Designing a minibinder for a Nocardioides AMIN-like protein

The target is the AMIN-like domain-containing (lipo)protein from Nocardioides.

Target sequence: MTAGCALLLLAGCGADRGREPAAGDRGTPAQSSEQEDGPSTSSAEQSGPWDLVLTDVRLSRRRGGERIVLELDGTGVPGWSVAYTDVAVLDGSGETLDLRGDVVLDIYASGTVAPGAEGYRGGRRVVPAGAGRVTDLHVVGTFEGHTQVLAGIAGGQVPFRVRALGDPTRLVVDLGVDTTSP

Starting binder: SVREYYEEELRRLEFNAYVHRLPDGSYYVKVHRLFRGVFLVFNVRLRNEREIEEFIEFLRRLVA

Structure prediction before any mutation:
């Protein structure tokens, strides 16, 4: 069927389901449905009201990795679909985008609605300062209940993990070399 | 066009669909849909139209 990278959202064992405490992390983990994790894909169902609005996208660098944060306003718990892809395709227009980097991480948050005129306060494109694996971030926006962010990743695919946090509501994508993994 | 045909067929399955023909004659296909509370997303590279038809049949069975 597929000759290229095939990414499937299938039910399965989410090995990272109960692992919320990380040193230095803030916020109470948000309640979410069963989660599936892998080196190149992660997904989870949304729950609660379908009312989240993307307000900002941030990148921070940490010892051993990088963190992409989608800041959300609302009362729901976000779902997600995050996977590496060959082509950065913008939802809505269907146009392709040439991101800085060698591979593309396609980040979807679900449970979202389009921001109003004052809802989103960040930039459409976030160009990281300094060295790192995330070389480009493009905030595509919300289309039919799903919010897309595209990330350019230098040097090939890196493992990542995704989780929803509360207080405030956030979708967090952690990328980097995990020295605790063999 | 071939692209418009397959995008429409995928939309009949309630997917948002983006089909791009690549320079080597293969196709990049991105689809997504909310199905029973799950946001399904597929990004696939397919060699020819036969593979697109097989992918559509896979999706049809998945959401049946």
């Amino acid at each position: 069927m597929t000759a290229g990278c095939a990414l499937l959202l299938l039910a399965g064992c989410g090995a990272d389901r109960g692992r919320e405490p990380a040193a230095g992390d803030r916020g109470t983990p948000a309640q979410s449905s069963e989660q599936e994790d892998g080196p190149s894909t992660s997904s989870a169902e949304q729950s609660g009201p379908w009312d989240l609005v993307l307000t900002d996208v941030r990148l921070s660098r940490r010892r051993g990795g990088e963190r992409i944060v989608l800041e959300l306003d609302g009362t729901g718990v976000p779902g997600w679909s995050v996977a590496y892809t060959d082509v950065a395709v913008l939802d809505g227009s269907g146009e392709t985008l040439d991101l800085r980097g060698d591979v593309v991480l396609d980040i979807y948050a679900s449970g979202t609605v389009a921001p109003g005129a004052e809802g989103y306060r960040g930039g459409r494109r976030v160009v990281p300062a300094g060295a790192g694996r995330v070389t480009d971030l493009h905030v595509v926006g919300t289309f039919e209940g799903h919010t897309q962010v595209l990330a350019g990743i230098a040097g090939g695919q890196v493992p990542f993990r995704v989780r929803a946090l509360g207080d405030p509501t956030r979708l967090v994508v952690d990328l980097g070399v995990d020295t605790t993994s063999p | 066009s071939v692209r418009e045909y397959y995008e429409e067929e995928l939309r009949r399955l309630e997917f948002n669909a983006y089909v791009h023909r690549l320079p080597d004659g293969s196709y990049y296909v991105k689809v997504h849909r909310l199905f029973r509370g799950v946001f399904l997303v597929f990004n696939v590279r397919l060699r020819n139209e036969r593979e697109i038809e097989e992918f559509i049949e896979f999706l049809r069975r998945l959401v049946a």

Every structure and binding effect described here is inferred by computation, not observed in an experiment.

What does Y28L do? In the binder's second strand, Y28 hydrogen-bonds to target T85 and the V87 backbone, and rests against V87 and V89.

Result: The candidate ranks worse than the starting binder, which remains the working design. Leucine keeps only the packing against target V87, the pose shifts, and binder H20 loses its hydrogen bond to the target G94 backbone. Tyrosine's reach and hydroxyl probably both matter.

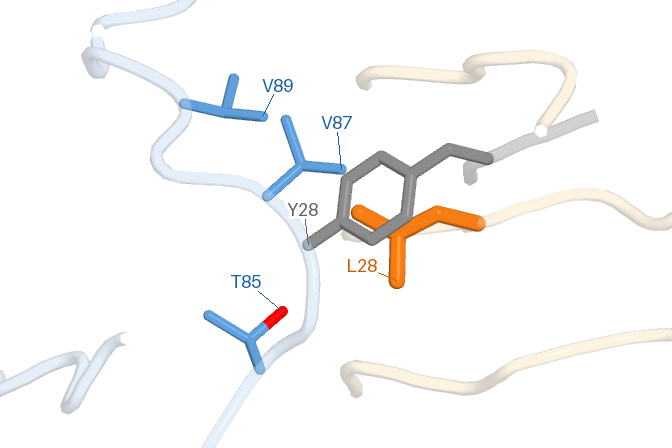
Y28L beside target T85, V87 and V89, with the old side chain gray, the new one orange and target residues blue. Dashes in these pictures mark polar contacts in a single prediction; only those that persist from model to model count as bonds in the text.

How does G37E fare? Binder G37 lies in a loop and only grazes target E45.

Result: It comes out ahead in the prediction and joins the working design. E37 lies against target E45 and makes a backbone-to-backbone hydrogen bond with target Q46, which binder L34 now also touches. Replacing flexible glycine may steady the loop for this pairing.

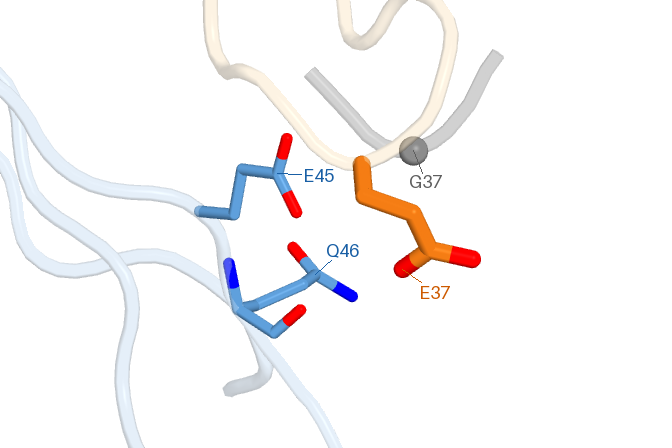
G37E with target E45 and Q46.

What follows from F58Y? F58, in the binder's second helix, has no lasting contact with the target.

Result: The edit is predicted to be very harmful. Y58 touches target L9, the pose shifts, and the contacts just gained with target E45 and Q46 disappear. The added hydroxyl may disturb the helix's packing or favor a competing placement.

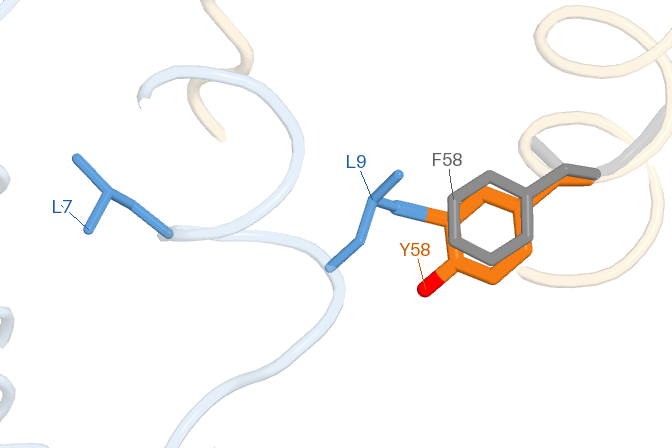
F58Y with target L7 and L9.

What is the effect of Y18L? In the binder's first strand, Y18 lies against target V89, D91 and G94 and hydrogen-bonds to the G92 backbone.

Result: This candidate ranks far worse. The binder adopts a different pose, with L18 against target Y108. The ring and hydroxyl probably help fix the binder on the target loop around G92.

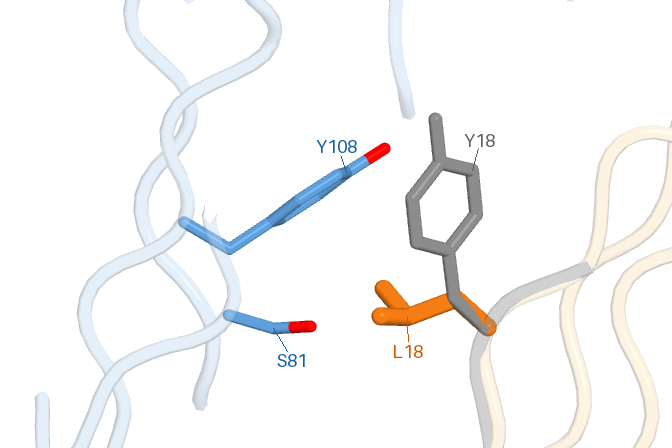
Y18L with target S81 and Y108, the old binder overlaid on the new pose.

How does F39I compare with the working design? F39, in the binder's third strand, contacts target Y108, S110 and H146.

Result: It falls far behind in the prediction. Isoleucine keeps those partners and adds target S81, but the pose shifts, parting binder H32 from target H146 and binder L34 from target Q46. A branched side chain seems to fit this aromatic patch less well than a flat ring.

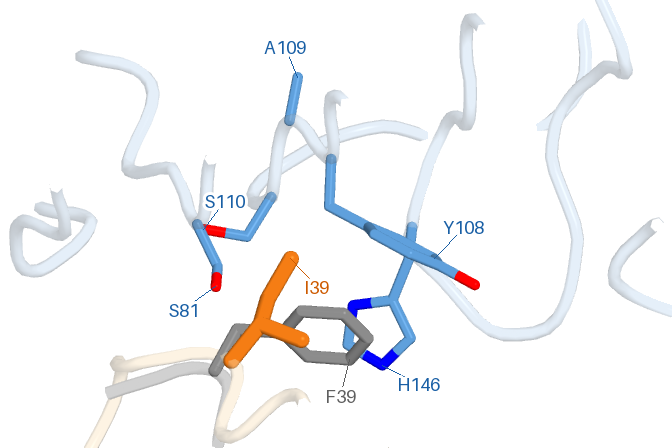
F39I with target S81, Y108, A109, S110 and H146.

What happens with Y28M? In the working design, Y28 hydrogen-bonds to target T85 and touches V87 and V89.

Result: The edit is predicted to be damaging. Methionine reaches only target V87, and binder H20 again loses its bond to target G94. Like leucine, it has neither ring nor hydroxyl, suggesting that hydrophobicity alone is not enough here.

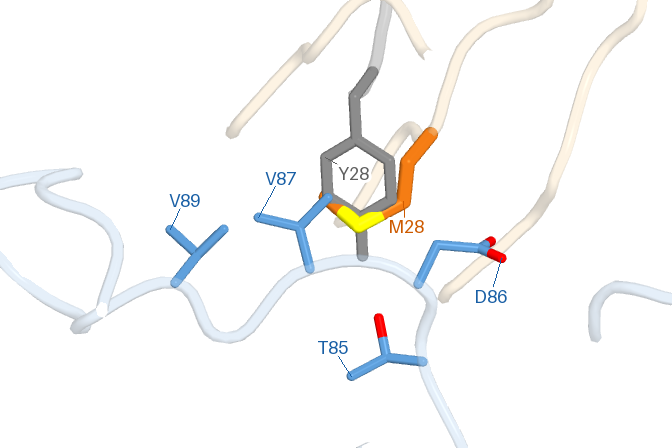
Y28M with target T85, D86, V87 and V89.

Where does K30F rank? K30, in the binder's second strand, forms salt bridges with target D91 and D106. It also hydrogen-bonds to target Y108 and the V89 backbone while lying against both residues.

Result: It ranks far worse, and no reliable pose emerges. Phenylalanine cannot supply lysine's charge or hydrogen bonds, and would probably leave the acidic side chains covered but unpaired.

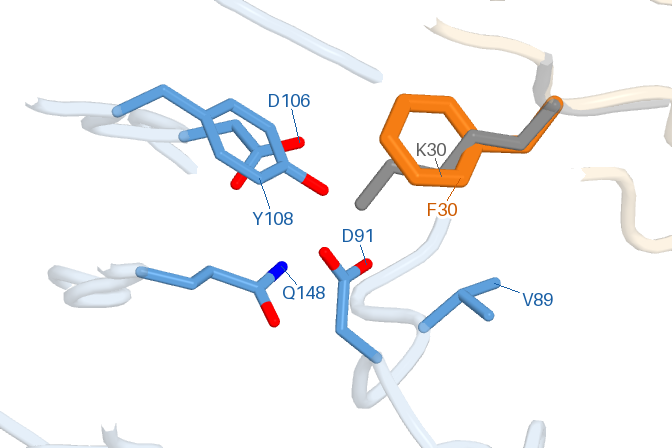
K30F overlaid on the earlier design's pose, with target V89, D91, D106, Y108 and Q148.

What does K30H do? It replaces the same binder lysine, which links target D91, D106, V89 and Y108.

Result: The edit is predicted to be very damaging, and the binder cannot be placed with confidence. Histidine is polar but shorter and mostly neutral, so the site appears to need reach and positive charge.

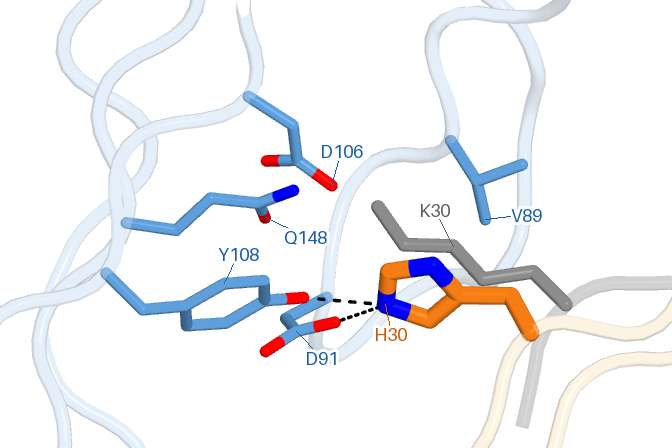
K30H with target V89, D91, D106, Y108 and Q148.

How does V38Y fare? V38, in the binder's third strand, rests against target E45.

Result: The candidate comes out far behind in the prediction. Tyrosine still touches E45, but the pose shifts and binder L34 and E37 lose their contacts with target Q46. The rigid ring may displace the neighboring loop without gaining a partner.

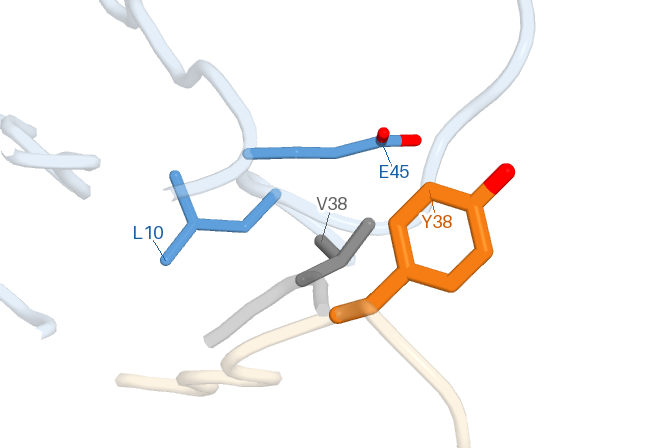
V38Y with target L10 and E45.

What follows from F42V? F42, also in the binder's third strand, makes only glancing contact with target L8.

Result: This is predicted to be very harmful. Valine has no persistent target contact, and the binder sits in a different pose. The contacts do not explain the loss, though F42 may support the binder's own fold.

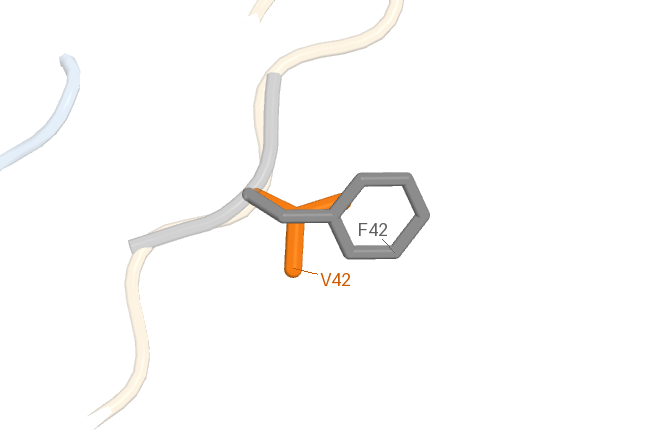
F42V, with the old binder overlaid on the new pose.

What is the effect of F39H? Binder F39 sits against target Y108, S110 and H146.

Result: The candidate ranks far worse. It docks differently, with H39 against target V87. A smaller, more polar ring apparently cannot stand in for phenylalanine.

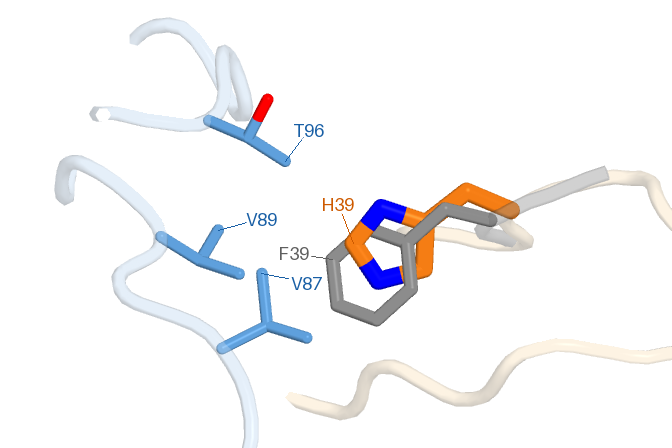
F39H with target V87, V89 and T96, the old binder overlaid on the new pose.

What happens with R36V? Binder R36 is a loop residue that just brushes target E45.

Result: It lands far behind in the prediction. Valine makes no lasting target contact, and a shift in pose removes the packing of binder K30, L34 and E37 against target Y108, Q46 and E45, respectively. Arginine's own contacts explain little, but valine may distort the loop, or the lost charge may matter near this acidic surface.

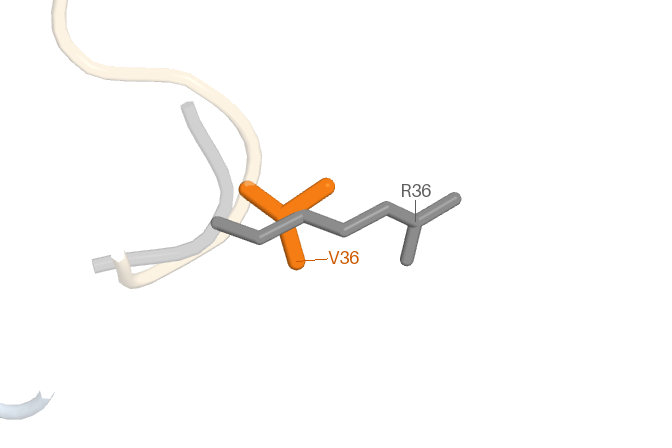
R36V, with the old binder overlaid on the new pose.

Where does V38R rank? Binder V38 has target E45 as its packing partner.

Result: It ranks better and joins G37E in the working design. Arginine forms salt bridges with target E36 and E45, hydrogen-bonds to target S43 and the backbones of E34 and S43, and lies along target E34, E36, A44 and E45. A long, flexible, positive side chain probably suits this acidic stretch in a way that tyrosine's bulk does not.

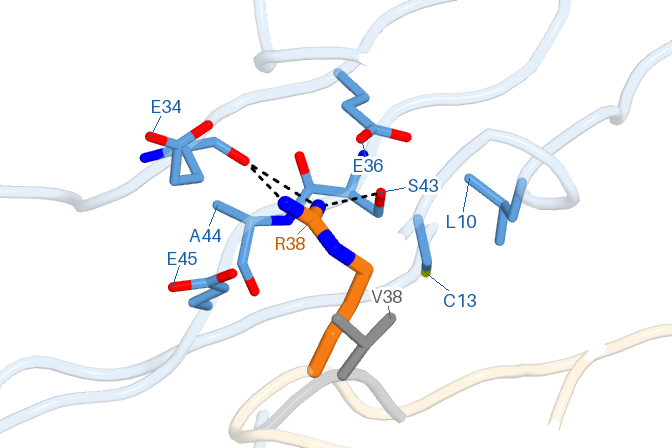
V38R with target L10, C13, E34, E36, S43, A44 and E45.

What does F39A do? In the updated working design, F39 still contacts target Y108, S110 and H146.

Result: The edit is predicted to be highly damaging, leaving no trustworthy pose. A methyl group presumably leaves empty the space that the ring fills.

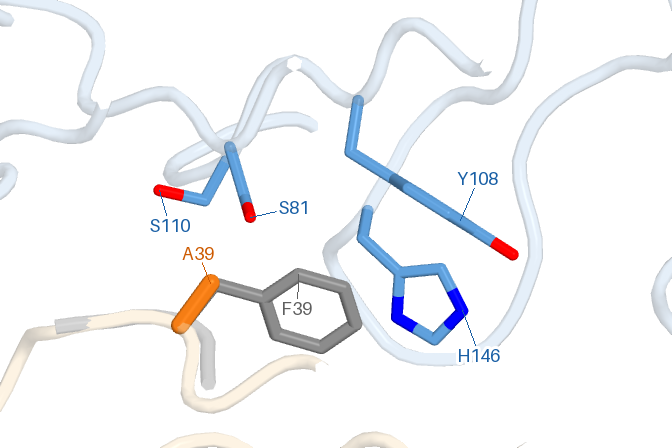
F39A overlaid on the earlier design's pose, with target S81, Y108, S110 and H146.

How does Y28L fare in a binder carrying G37E/V38R? Y28 here hydrogen-bonds to target T85 and rests against V87 and V89.

Result: It comes out far behind in the prediction. Leucine again touches only target V87, while binder R38 loses its bond to the target E34 backbone and its packing against target E36. Binder N43 gains a hydrogen bond to target T85, as in the earlier Y28 candidates, but this evidently does not make up for the tyrosine.

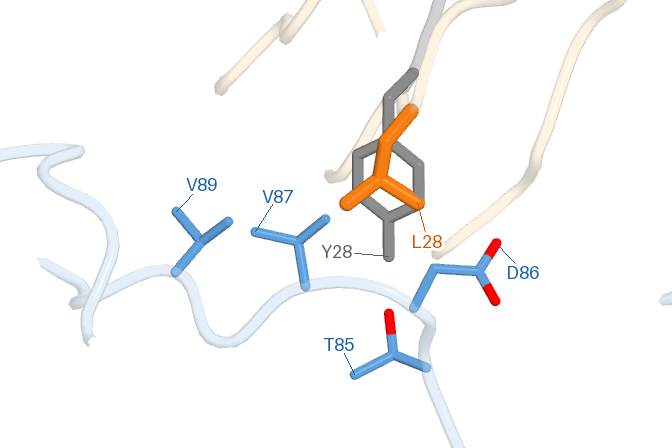
Y28L with target T85, D86, V87 and V89.

What follows from E37Q? In the binder loop, E37 touches target E45 and pairs its backbone with that of target Q46.

Result: The edit is predicted to be advantageous and is carried forward. Glutamine makes the same contacts, so these alone do not explain the gain. It plausibly keeps the benefit of replacing glycine while removing a negative charge beside target E45.

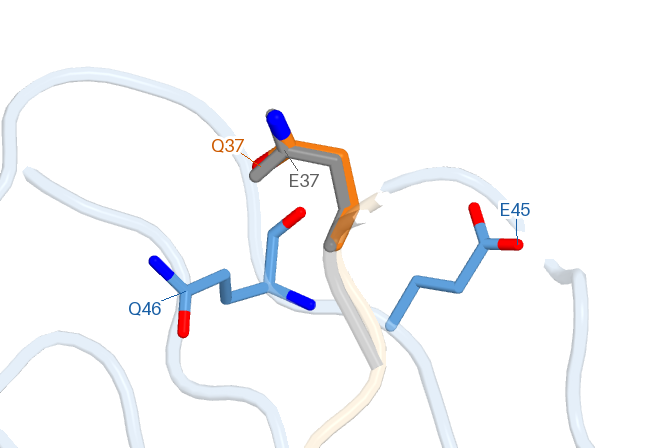
E37Q with target E45 and Q46.

How does F39I compare now that the binder has Q37 and R38? F39 lies against target Y108, S110 and H146, as before.

Result: The candidate ranks worse. Isoleucine retains those partners and binder N43 gains a hydrogen bond to target D106, but binder K30 loses its salt bridge to target D91. The shape at position 39 seems to influence how the neighboring strand sits.

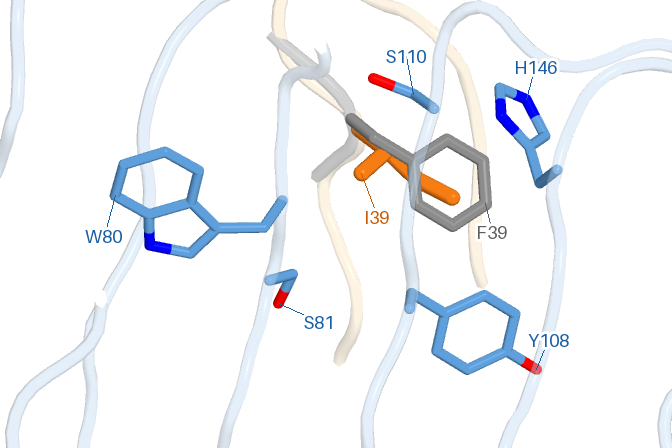
F39I with target W80, S81, Y108, S110 and H146.

What is the effect of N43H? N43, in the binder's third strand, rests against target T85.

Result: The edit is predicted to be harmful. Histidine keeps that contact and adds packing and a hydrogen bond with target D106. However, the pose shifts, binder Y28 loses its bond to the target V87 backbone, and binder K30 and Q37 lose their packing against target Y108 and E45, respectively. Accommodating the larger side chain may cost more than the new bond returns.

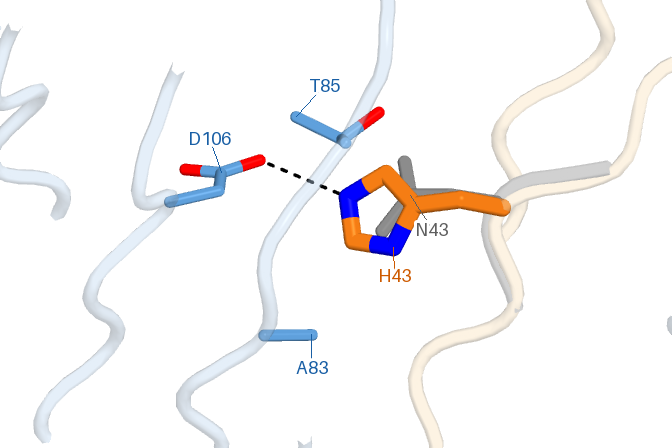
N43H with target A83, T85 and D106, the old binder overlaid on the new pose.

The best design overall carries G37Q/V38R. It ranks far better than the starting binder, and its interface is predicted with confidence.

Final binder: SVREYYEEELRRLEFNAYVHRLPDGSYYVKVHRLFRQRFLVFNVRLRNEREIEEFIEFLRRLVA

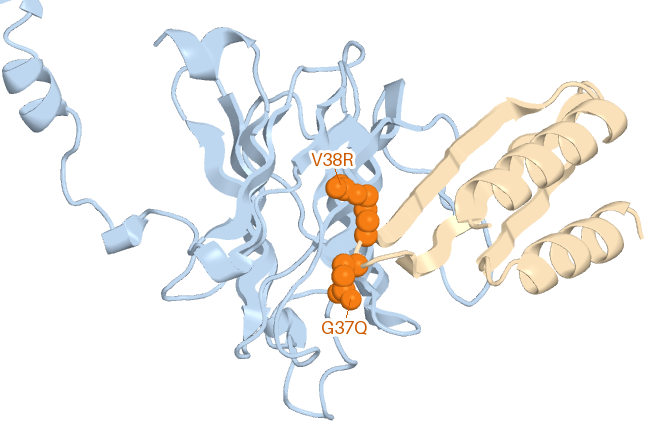
The final complex, with the target pale blue, the binder pale orange and the G37Q/V38R side chains as orange spheres.

The predictions favor a binder whose strands present a lysine among aromatic side chains. Binder K30 pairs with target D91 and D106, while the phenyl ring of binder F39 fits target Y108, S110 and H146. Tyrosines at binder positions 18 and 28 combine packing with hydrogen bonds along the target stretch from T85 to G94. Binder N16, H20, H32, L34, V41 and R45 also contact the target in the final model, but their preferences are untested.

The predicted gains come beside the target's acidic stretch around E36 and E45. There, binder position 38 favors a long, positive arginine, and position 37 favors neutral glutamine over glutamate, and either over glycine.

The predictions disfavor aliphatic replacements for binder Y18 and Y28, rings in place of K30, V38 or N43, and isoleucine, histidine or alanine in place of F39. They also argue for keeping binder R36, F42 and F58, although these make little direct contact, and against accepting a new contact that moves the binder off its established ones.